The target is a phospholipid/glycerol acyltransferase domain-containing protein from unclassified Candidatus Omnitrophota: MLYEILKPVAVLLVKLLFRIEIKGKEKIPQKGGFILASNHLSYLDPIILGVASPQKLYFLAKKELFTNKLFASLVKRLGAIPLKREKTEVSTFKTAIKILREDKPLVIFPQGKRSYQINELKKGVGFLFKKTEVPIIVAKIRGSEKVLPPGKKFIRLGKIKIKFASLKGVKKEEEIETICSKLSHQLKSL

The starting binder is a nanobody, numbered sequentially along its chain: QVQLVESGGGLVQAGGSLRLSCAASGFTSNIYSSYWYRQAPGKEREWVAAIRKDNGKTEYADSVKGRFTISRDNAKNTVYLQMNSLKPEDTAVYYCYVLYFGMYWGQGTQVTVSA

The two are predicted to dock like this:
Amino acid sequence: MLYEILKPVAVLLVKLLFRIEIKGKEKIPQKGGFILASNHLSYLDPIILGVASPQKLYFLAKKELFTNKLFASLVKRLGAIPLKREKTEVSTFKTAIKILREDKPLVIFPQGKRSYQINELKKGVGFLFKKTEVPIIVAKIRGSEKVLPPGKKFIRLGKIKIKFASLKGVKKEEEIETICSKLSHQLKSL
Amino acid sequence: QVQLVESGGGLVQAGGSLRLSCAASGFTSNIYSSYWYRQAPGKEREWVAAIRKDNGKTEYADSVKGRFTISRDNAKNTVYLQMNSLKPEDTAVYYCYVLYFGMYWGQGTQVTVSA
């Protein structure tokens, strides 16, 4: 499988180029669906998360990411799932729910400004949590903005750090606003 | 509070069989995705088997395919692992694991397979 071959190569390259430091990797289950909520500082961040995770990660992304056919083929094999822009909010969440119910981890960037992620999904973590009953894991990435800054074409050498943690203090009874507030706070403080 | 209690471990000769049980309590749903993991001495915990919430689909690690069967009794809120043709390398602590708004582990049950 192409993912099985590309993952070890990407791990090697990321370790050599960026001296990646991963903390809390044991918080990521080897099997089963979960929401991975991450900050987003660079277009490299999905690749960095994929390198750090023991499971293949999945992303819902805008149609524009898939314009170049060669690049589109690559990112689809790495877990990017295109979603048409004209689709309703309902169809976006149905797709996200299906991914999570198929035991696939779904990455959401709730605070990302420069992302191909669908806008509705950025605020949907609380809804997906309640609807799918999967856990939320928080990821904090540091240093990727120095390696591939927004608006730049070329990757620079630099150190990247990632920390994973379970989202603290949320229960199934929590209101969606509270879940999103706690997530935002933990993303900031982690 | 959510609790998972494993039982059914013990000592068995190679080629023998054991059936592990995981009784679950404190969940508001009787149906959830369940997993078995194991940890041999000095090794990392590894996934063994899964049964999915939605359709009861099962999945197995390559090392146990054809020998182990995961099943679920929703009325008893219990997940089982039938282990046949046991080998000494199956010796480990076996853990029940559930994904349900969080990640829940049992305390584990020891399985020892003698040559």
């Amino acid at each position: 499988m192409l993912y099985e071959i590309l993952k070890p190569v990407a791990v090697l390259l990321v370790k050599l180029l960026f001296r990646i430091e991963i903390k809390g990797k044991e918080k990521i289950p080897q099997k089963g669906g979960f929401i991975l909520a991450s900050n987003h500082l660079s277009y490299l961040d999905p690749i960095i998360l994929g390198v750090a995770s023991p499971q293949k990660l999945y992303f819902l992304a805008k149609k524009e990411l898939f314009t170049n056919k060669l690049f589109a083929s690559l990112v689809k094999r790495l877990g990017a799932i295109p979603l048409k822009r004209e689709k309703t909010e309902v169809s976006t969440f149905k797709t996200a729910i299906k991914i999570l119910r198929e035991d696939k981890p779904l990455v959401i960037f709730p605070q990302g400004k420069r992302s191909y992620q669908i806008n509705e999904l950025k605020k949907g973590v609380g809804f997906l949590f309640k609807k799918t009953e999967v856990p939320i894991i928080v990821a904090k990435i540091r240093g990727s903005e120095k390696v591939l800054p927004p608006g730049k074409k070329f990757i620079r050498l630099g150190k990247i750090k990632i920390k994973f943690a379970s989202l603290k203090g949320v229960k199934k009874e929590e209101e969606i606003e509270t879940i999103c507030s706690k997530l935002s706070h933990q993303l900031k403080s982690l | 509070q959510v609790q998972l209690v494993e039982s059914g471990g013990g000592l068995v000769q190679a080629g023998g069989s054991l059936r592990l049980s995981c009784a679950a309590s404190g969940f508001t749903s009787n149906i959830y995705s369940s997993y078995w993991y194991r940890q041999a001495p000095g090794k990392e915990r590894e996934w063994v088997a899964a049964i999915r919430k939605d359709n009861g689909k099962t999945e197995y690690a390559d090392s146990v395919k054809g020998r182990f069967t995961i099943s679920r009794d929703n009325a008893k809120n219990t997940v089982y692992l039938q282990m046949n043709s046991l080998k000494p390398e199956d010796t480990a602590v076996y853990y029940c694991y559930v994904l349900y708004f969080g990640m829940y582990w049992g305390q584990g049950t020891q399985v020892t397979v003698s040559a």

The site includes the target's Pro29 to Gly33 loop, its charged Arg101 to Asp103 stretch, the helix end and loop from Phe129 to Pro135, and the segment from Leu167 to Lys172. All structures here are computed, so read every effect on binding as a prediction rather than a measurement. Each mutant is compared with the template, meaning the best design so far.

Engineered into the starting binder's CDR2, Arg52Asn and Asp54Tyr are predicted to tighten binding. Arg52 rests against the target's Glu102 and Asp103, whereas the shorter Asn hydrogen-bonds to Asp103 and the Arg101 backbone. Tyr54 keeps Asp's contact with target Arg101 and reaches the backbone of Thr132. The added hydrogen bonds plausibly help, though neither swap can take sole credit. This becomes the template.

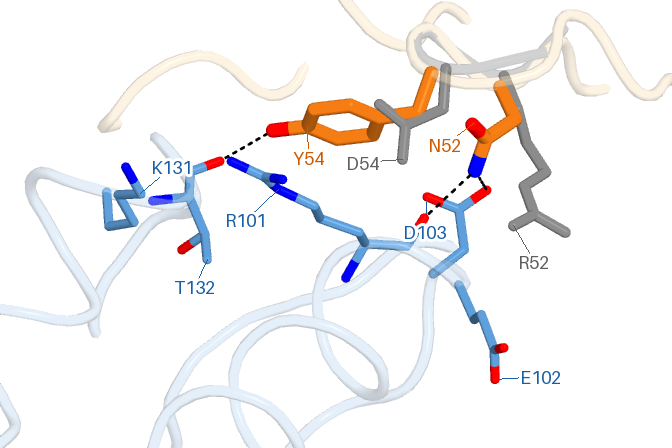
Arg52Asn and Asp54Tyr near target Arg101, Asp103 and Thr132, with old side chains gray, new ones orange and target residues blue. Throughout, dashed lines are the polar contacts of just the one model drawn; the text follows the consensus of the predictions, so the two can differ.

Tyr35Asp in CDR1 with Lys53His in CDR2 weakens predicted binding severely. In the template, Tyr35 lies against the target's Lys31 and Gly32, and Lys53 forms a salt bridge with its Glu133. The mutant has no reliable pose, so I can only infer causes: mostly neutral His is a poor partner for Glu133, and Asp may be repelled by target Asp103.

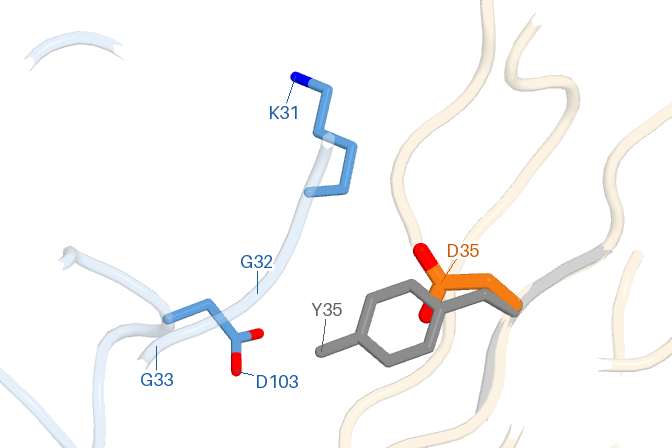
Tyr35Asp laid onto the template's pose, beside target Lys31, Gly32 and Asp103.

Glu59His, in CDR2, is expected to weaken the complex. Glu59 pairs with the target's Lys31, while His finds no stable partner. The binder's Arg45 and Trp47 also lose backbone hydrogen bonds to target Gln30. Losing the salt bridge probably loosens the hold on this loop, and Glu stays.

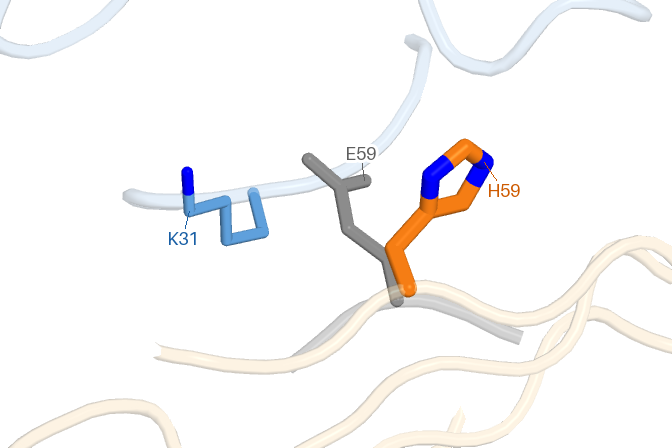
Glu59His beside target Lys31.

With Gly102Tyr in CDR3, the template is roughly matched in predicted binding. Gly only grazes the target's Pro135, while Tyr extends to hydrogen-bond with the Val170 backbone. The binder's Thr28 loses its packing against target Lys172, which may offset that gain. The swap is set aside.

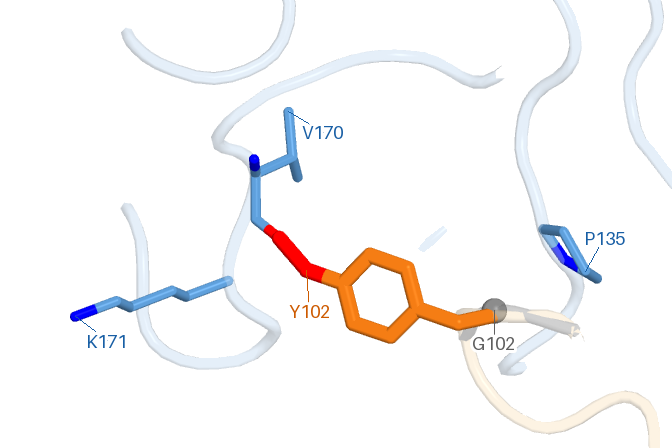
Gly102Tyr with target Pro135 and Val170.

Built into the same template, Phe101Tyr in CDR3 preserves predicted binding. Either ring sits against the target's Phe129, Glu133 and Lys172, with a backbone-to-backbone hydrogen bond to Glu133. The new hydroxyl bonds to the target's Lys130 backbone for no clear benefit, perhaps because it gives up water to do so. Phe stays.

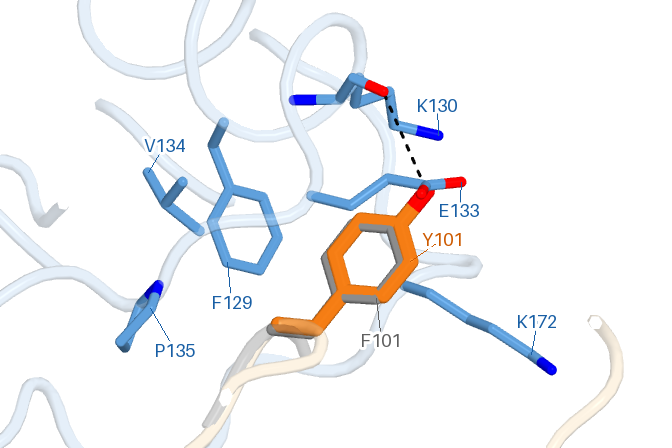
Phe101Tyr among target Phe129, Lys130, Glu133 and Lys172.

Phe101Gly weakens binding in the model. The backbone bond to target Glu133 survives, but the ring's packing against Phe129, Glu133 and Lys172 is gone. New hydrogen bonds from the binder's Tyr35 and Tyr100 do not make up for it, suggesting that this patch needs to be covered by a side chain.

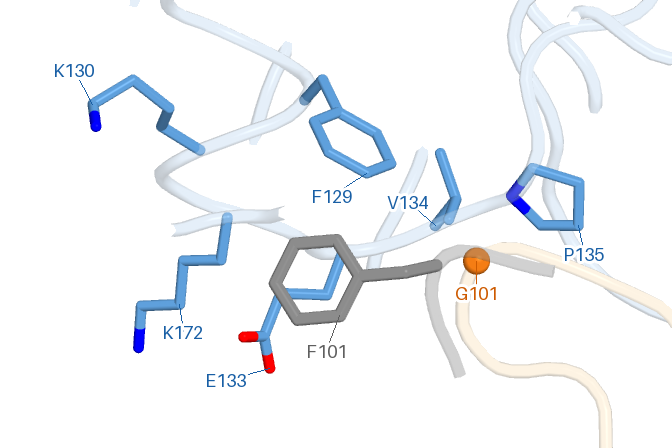
Phe101Gly with target Phe129, Glu133 and Lys172.

Tyr35Ser is expected to leave the complex about as strong as before, and is not kept. Tyr covers the target's Lys31 and Gly32, while Ser hardly reaches Lys31. The binder's framework residues Tyr37 and Arg45 also lose contacts with that loop. The contacts don't explain this tolerance, but it suggests that losing the ring alone did not sink the Tyr35Asp pair.

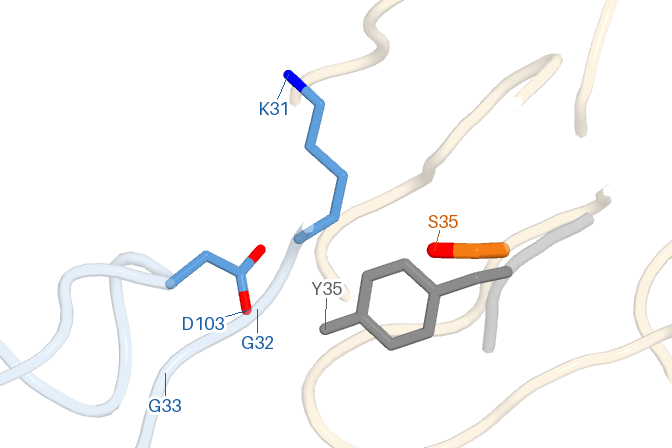
Tyr35Ser beside target Lys31, Gly32 and Asp103.

If Asn52Gln and Phe101Gln go in together, the template is predicted to be by far the better binder. Gln52 still touches the target's Asp103 but loses Asn's hydrogen bonds to it and to the Arg101 backbone. Gln101 stays against target Phe129 and gains a hydrogen bond to Glu133, but lets go of Lys172. A polar amide is probably a poor substitute for the ring, although either swap could be responsible.

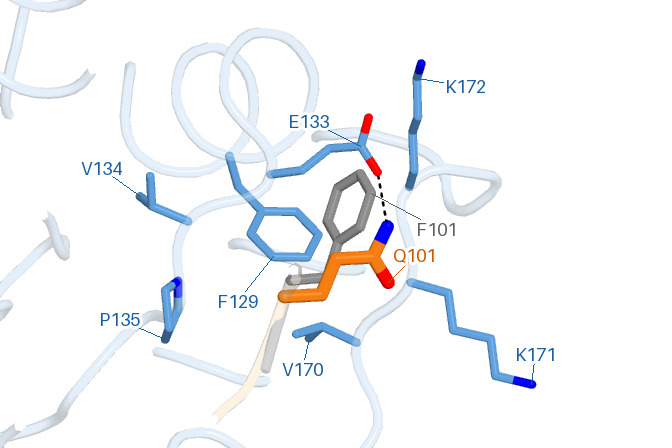
Phe101Gln with target Phe129, Glu133 and Lys172.

Introduced into CDR1, Ser33Asn tightens predicted binding. Ser scarcely reaches the target's Asp103, while the slightly longer Asn hydrogen-bonds to it, taking over that role from the binder's Asn52. The binder's Tyr35 also settles against Asp103, and its Tyr100 bonds to target Lys172. A well-placed neutral donor seems to suit the carboxylate, and this is the new template.

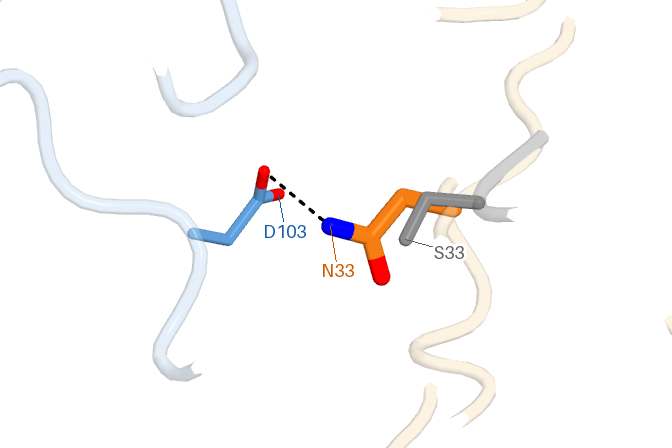
Ser33Asn beside target Asp103.

Tyr32Lys in CDR1 with Tyr100Asp in CDR3 leaves predicted binding essentially as is. Tyr32 leans on the target's Glu133, whereas Lys makes no lasting contact. Asp100 gives up Tyr's hydrogen bond to target Lys172 and sits near the like-charged Glu133. The binder's Asn33 also loses its bond to target Asp103. These changes look unfavorable, so the contacts don't account for the tie. Both tyrosines stay.

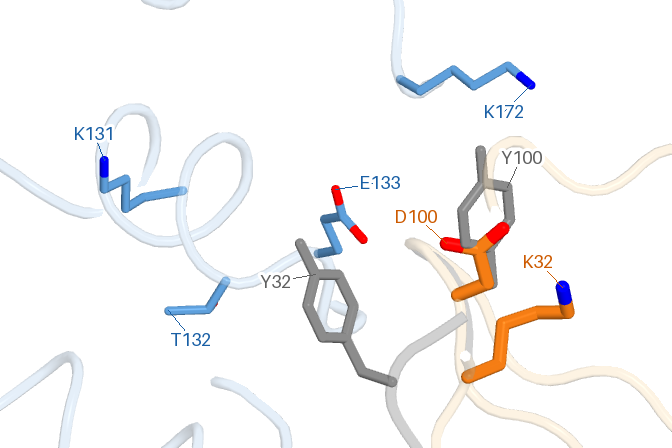
Tyr32Lys and Tyr100Asp near target Glu133 and Lys172.

Asn33Lys is expected to weaken the complex greatly. That is despite Lys replacing Asn's hydrogen bond with a salt bridge to the target's Asp103. The binder's Tyr35 loses both its packing and its hydrogen bond with that residue. My inference is that the long, charged side chain crowds a spot that accommodates Ser or Asn, at a cost the ion pair cannot repay.

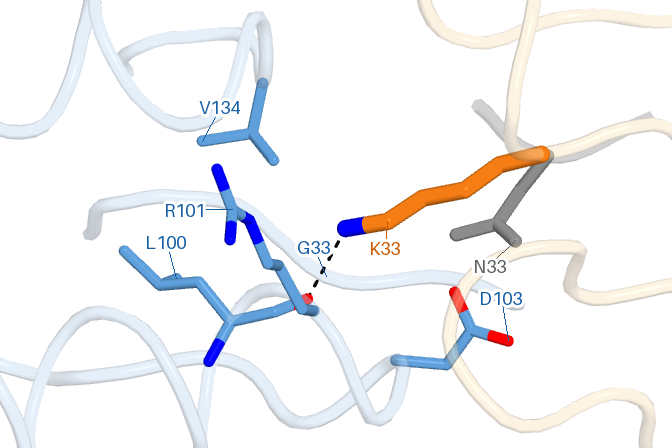
Asn33Lys with target Arg101, Asp103 and Val134.

With Tyr97Asn and Gly102Tyr in CDR3, the template is outperformed in predicted binding, and both swaps carry forward. Asn97 gives up Tyr's contact with the target's Pro29, which the binder's Leu99 now picks up. Tyr102 again reaches the target's Val170 backbone, where Gly only brushed Pro135. Gly102Tyr alone was neutral on an earlier template, so the gain could come from Asn97, the combination or the changed background.

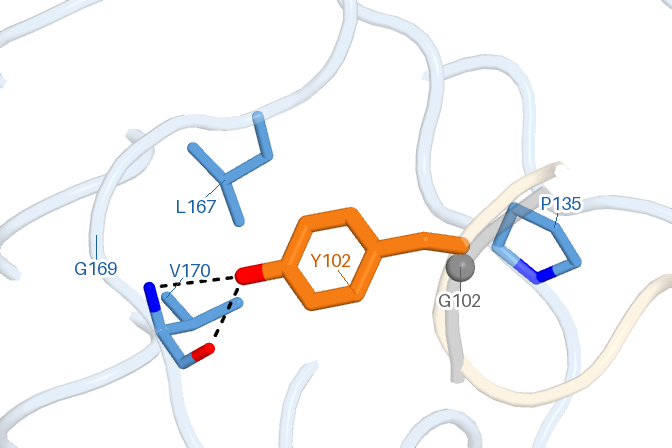
Gly102Tyr with target Pro135, Gly169 and Val170.

Engineered into this template, Asn52Arg and the CDR3 swap Met103Gln preserve predicted binding and are not adopted. Arg trades Asn's hydrogen bond to the target's Arg101 backbone for a salt bridge with Asp103. Gln only skims target Lys27, Pro29 and Pro135, where Met packed against Pro29. Gains and losses may cancel, but Asn52 does not look indispensable.

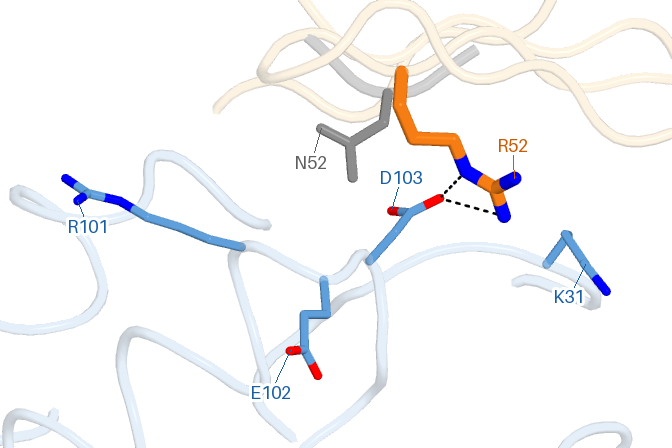
Asn52Arg near target Arg101, Glu102 and Asp103.

Asn33Ser with Phe101Leu leaves modelled binding much the same, so the template stands. Ser loses the hydrogen bond to target Asp103, but the binder's Asn52 picks it up again, which may cushion the loss. Leu keeps Phe's contacts with target Phe129, Glu133 and Lys172, including the backbone bond. Hydrophobic bulk therefore seems to matter more here than aromaticity.

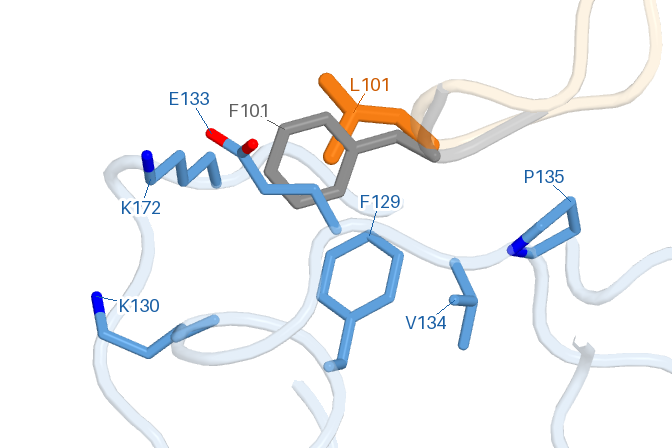
Phe101Leu among target Phe129, Glu133 and Lys172.

Leu99Tyr and Tyr102Trp, both in CDR3, are expected to leave the complex about as strong, and neither is kept. Tyr99 retains Leu's contacts with target Pro29, Gly32 and Pro135, and adds Gly33 and a hydrogen bond to the Lys31 backbone. Trp102 lies against target Phe129, Val170 and Lys172, with its hydrogen bond going to the Leu167 backbone instead of Val170. The binder's Thr28 loses its bond to target Lys172. There appears to be room for larger rings, but no net reward.

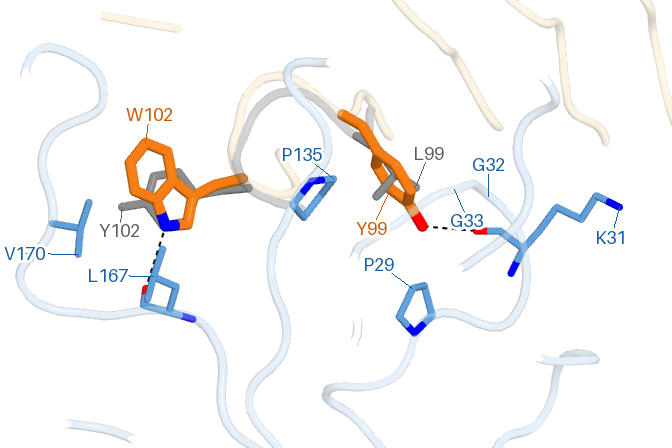
Leu99Tyr and Tyr102Trp near target Pro29, Lys31, Pro135, Leu167 and Val170.

The best design overall carries Ser33Asn, Arg52Asn, Asp54Tyr, Tyr97Asn and Gly102Tyr. Its interface is modelled with confidence, and it is predicted to bind far better than the start: QVQLVESGGGLVQAGGSLRLSCAASGFTSNIYNSYWYRQAPGKEREWVAAINKYNGKTEYADSVKGRFTISRDNAKNTVYLQMNSLKPEDTAVYYCNVLYFYMYWGQGTQVTVSA

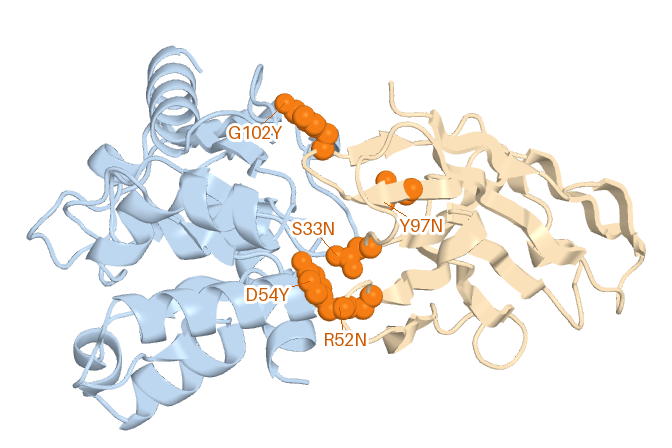
The final complex, with the target pale blue, the binder pale orange and side chains that differ from the start as orange spheres.

For this target, the predictions favor a bulky, largely hydrophobic residue at binder position 101, covering target Phe129, Glu133 and Lys172. Phe and Tyr both serve, as does Leu in the pair tested. They also favor a compact neutral donor such as Asn at binder position 33, facing target Asp103, and an acid at 59 opposite target Lys31. Binder Lys53 is worth keeping opposite target Glu133, though it was never changed alone.

Asn52 with Tyr54 suits the target's Arg101 and Thr132 backbones, and Asn97 with Tyr102 is also favored, but the evidence supports each only as a pair. Binder Leu99 covers target Pro29 and Pro135, and tolerates a ring in the pair tested.

The predictions argue against Gly at binder position 101, Lys at 33 and His at 59, and against the pairs Asp35 with His53 and Gln52 with Gln101. An extra hydrogen bond or salt bridge often brings no predicted gain here, so check what each new side chain costs its neighbors.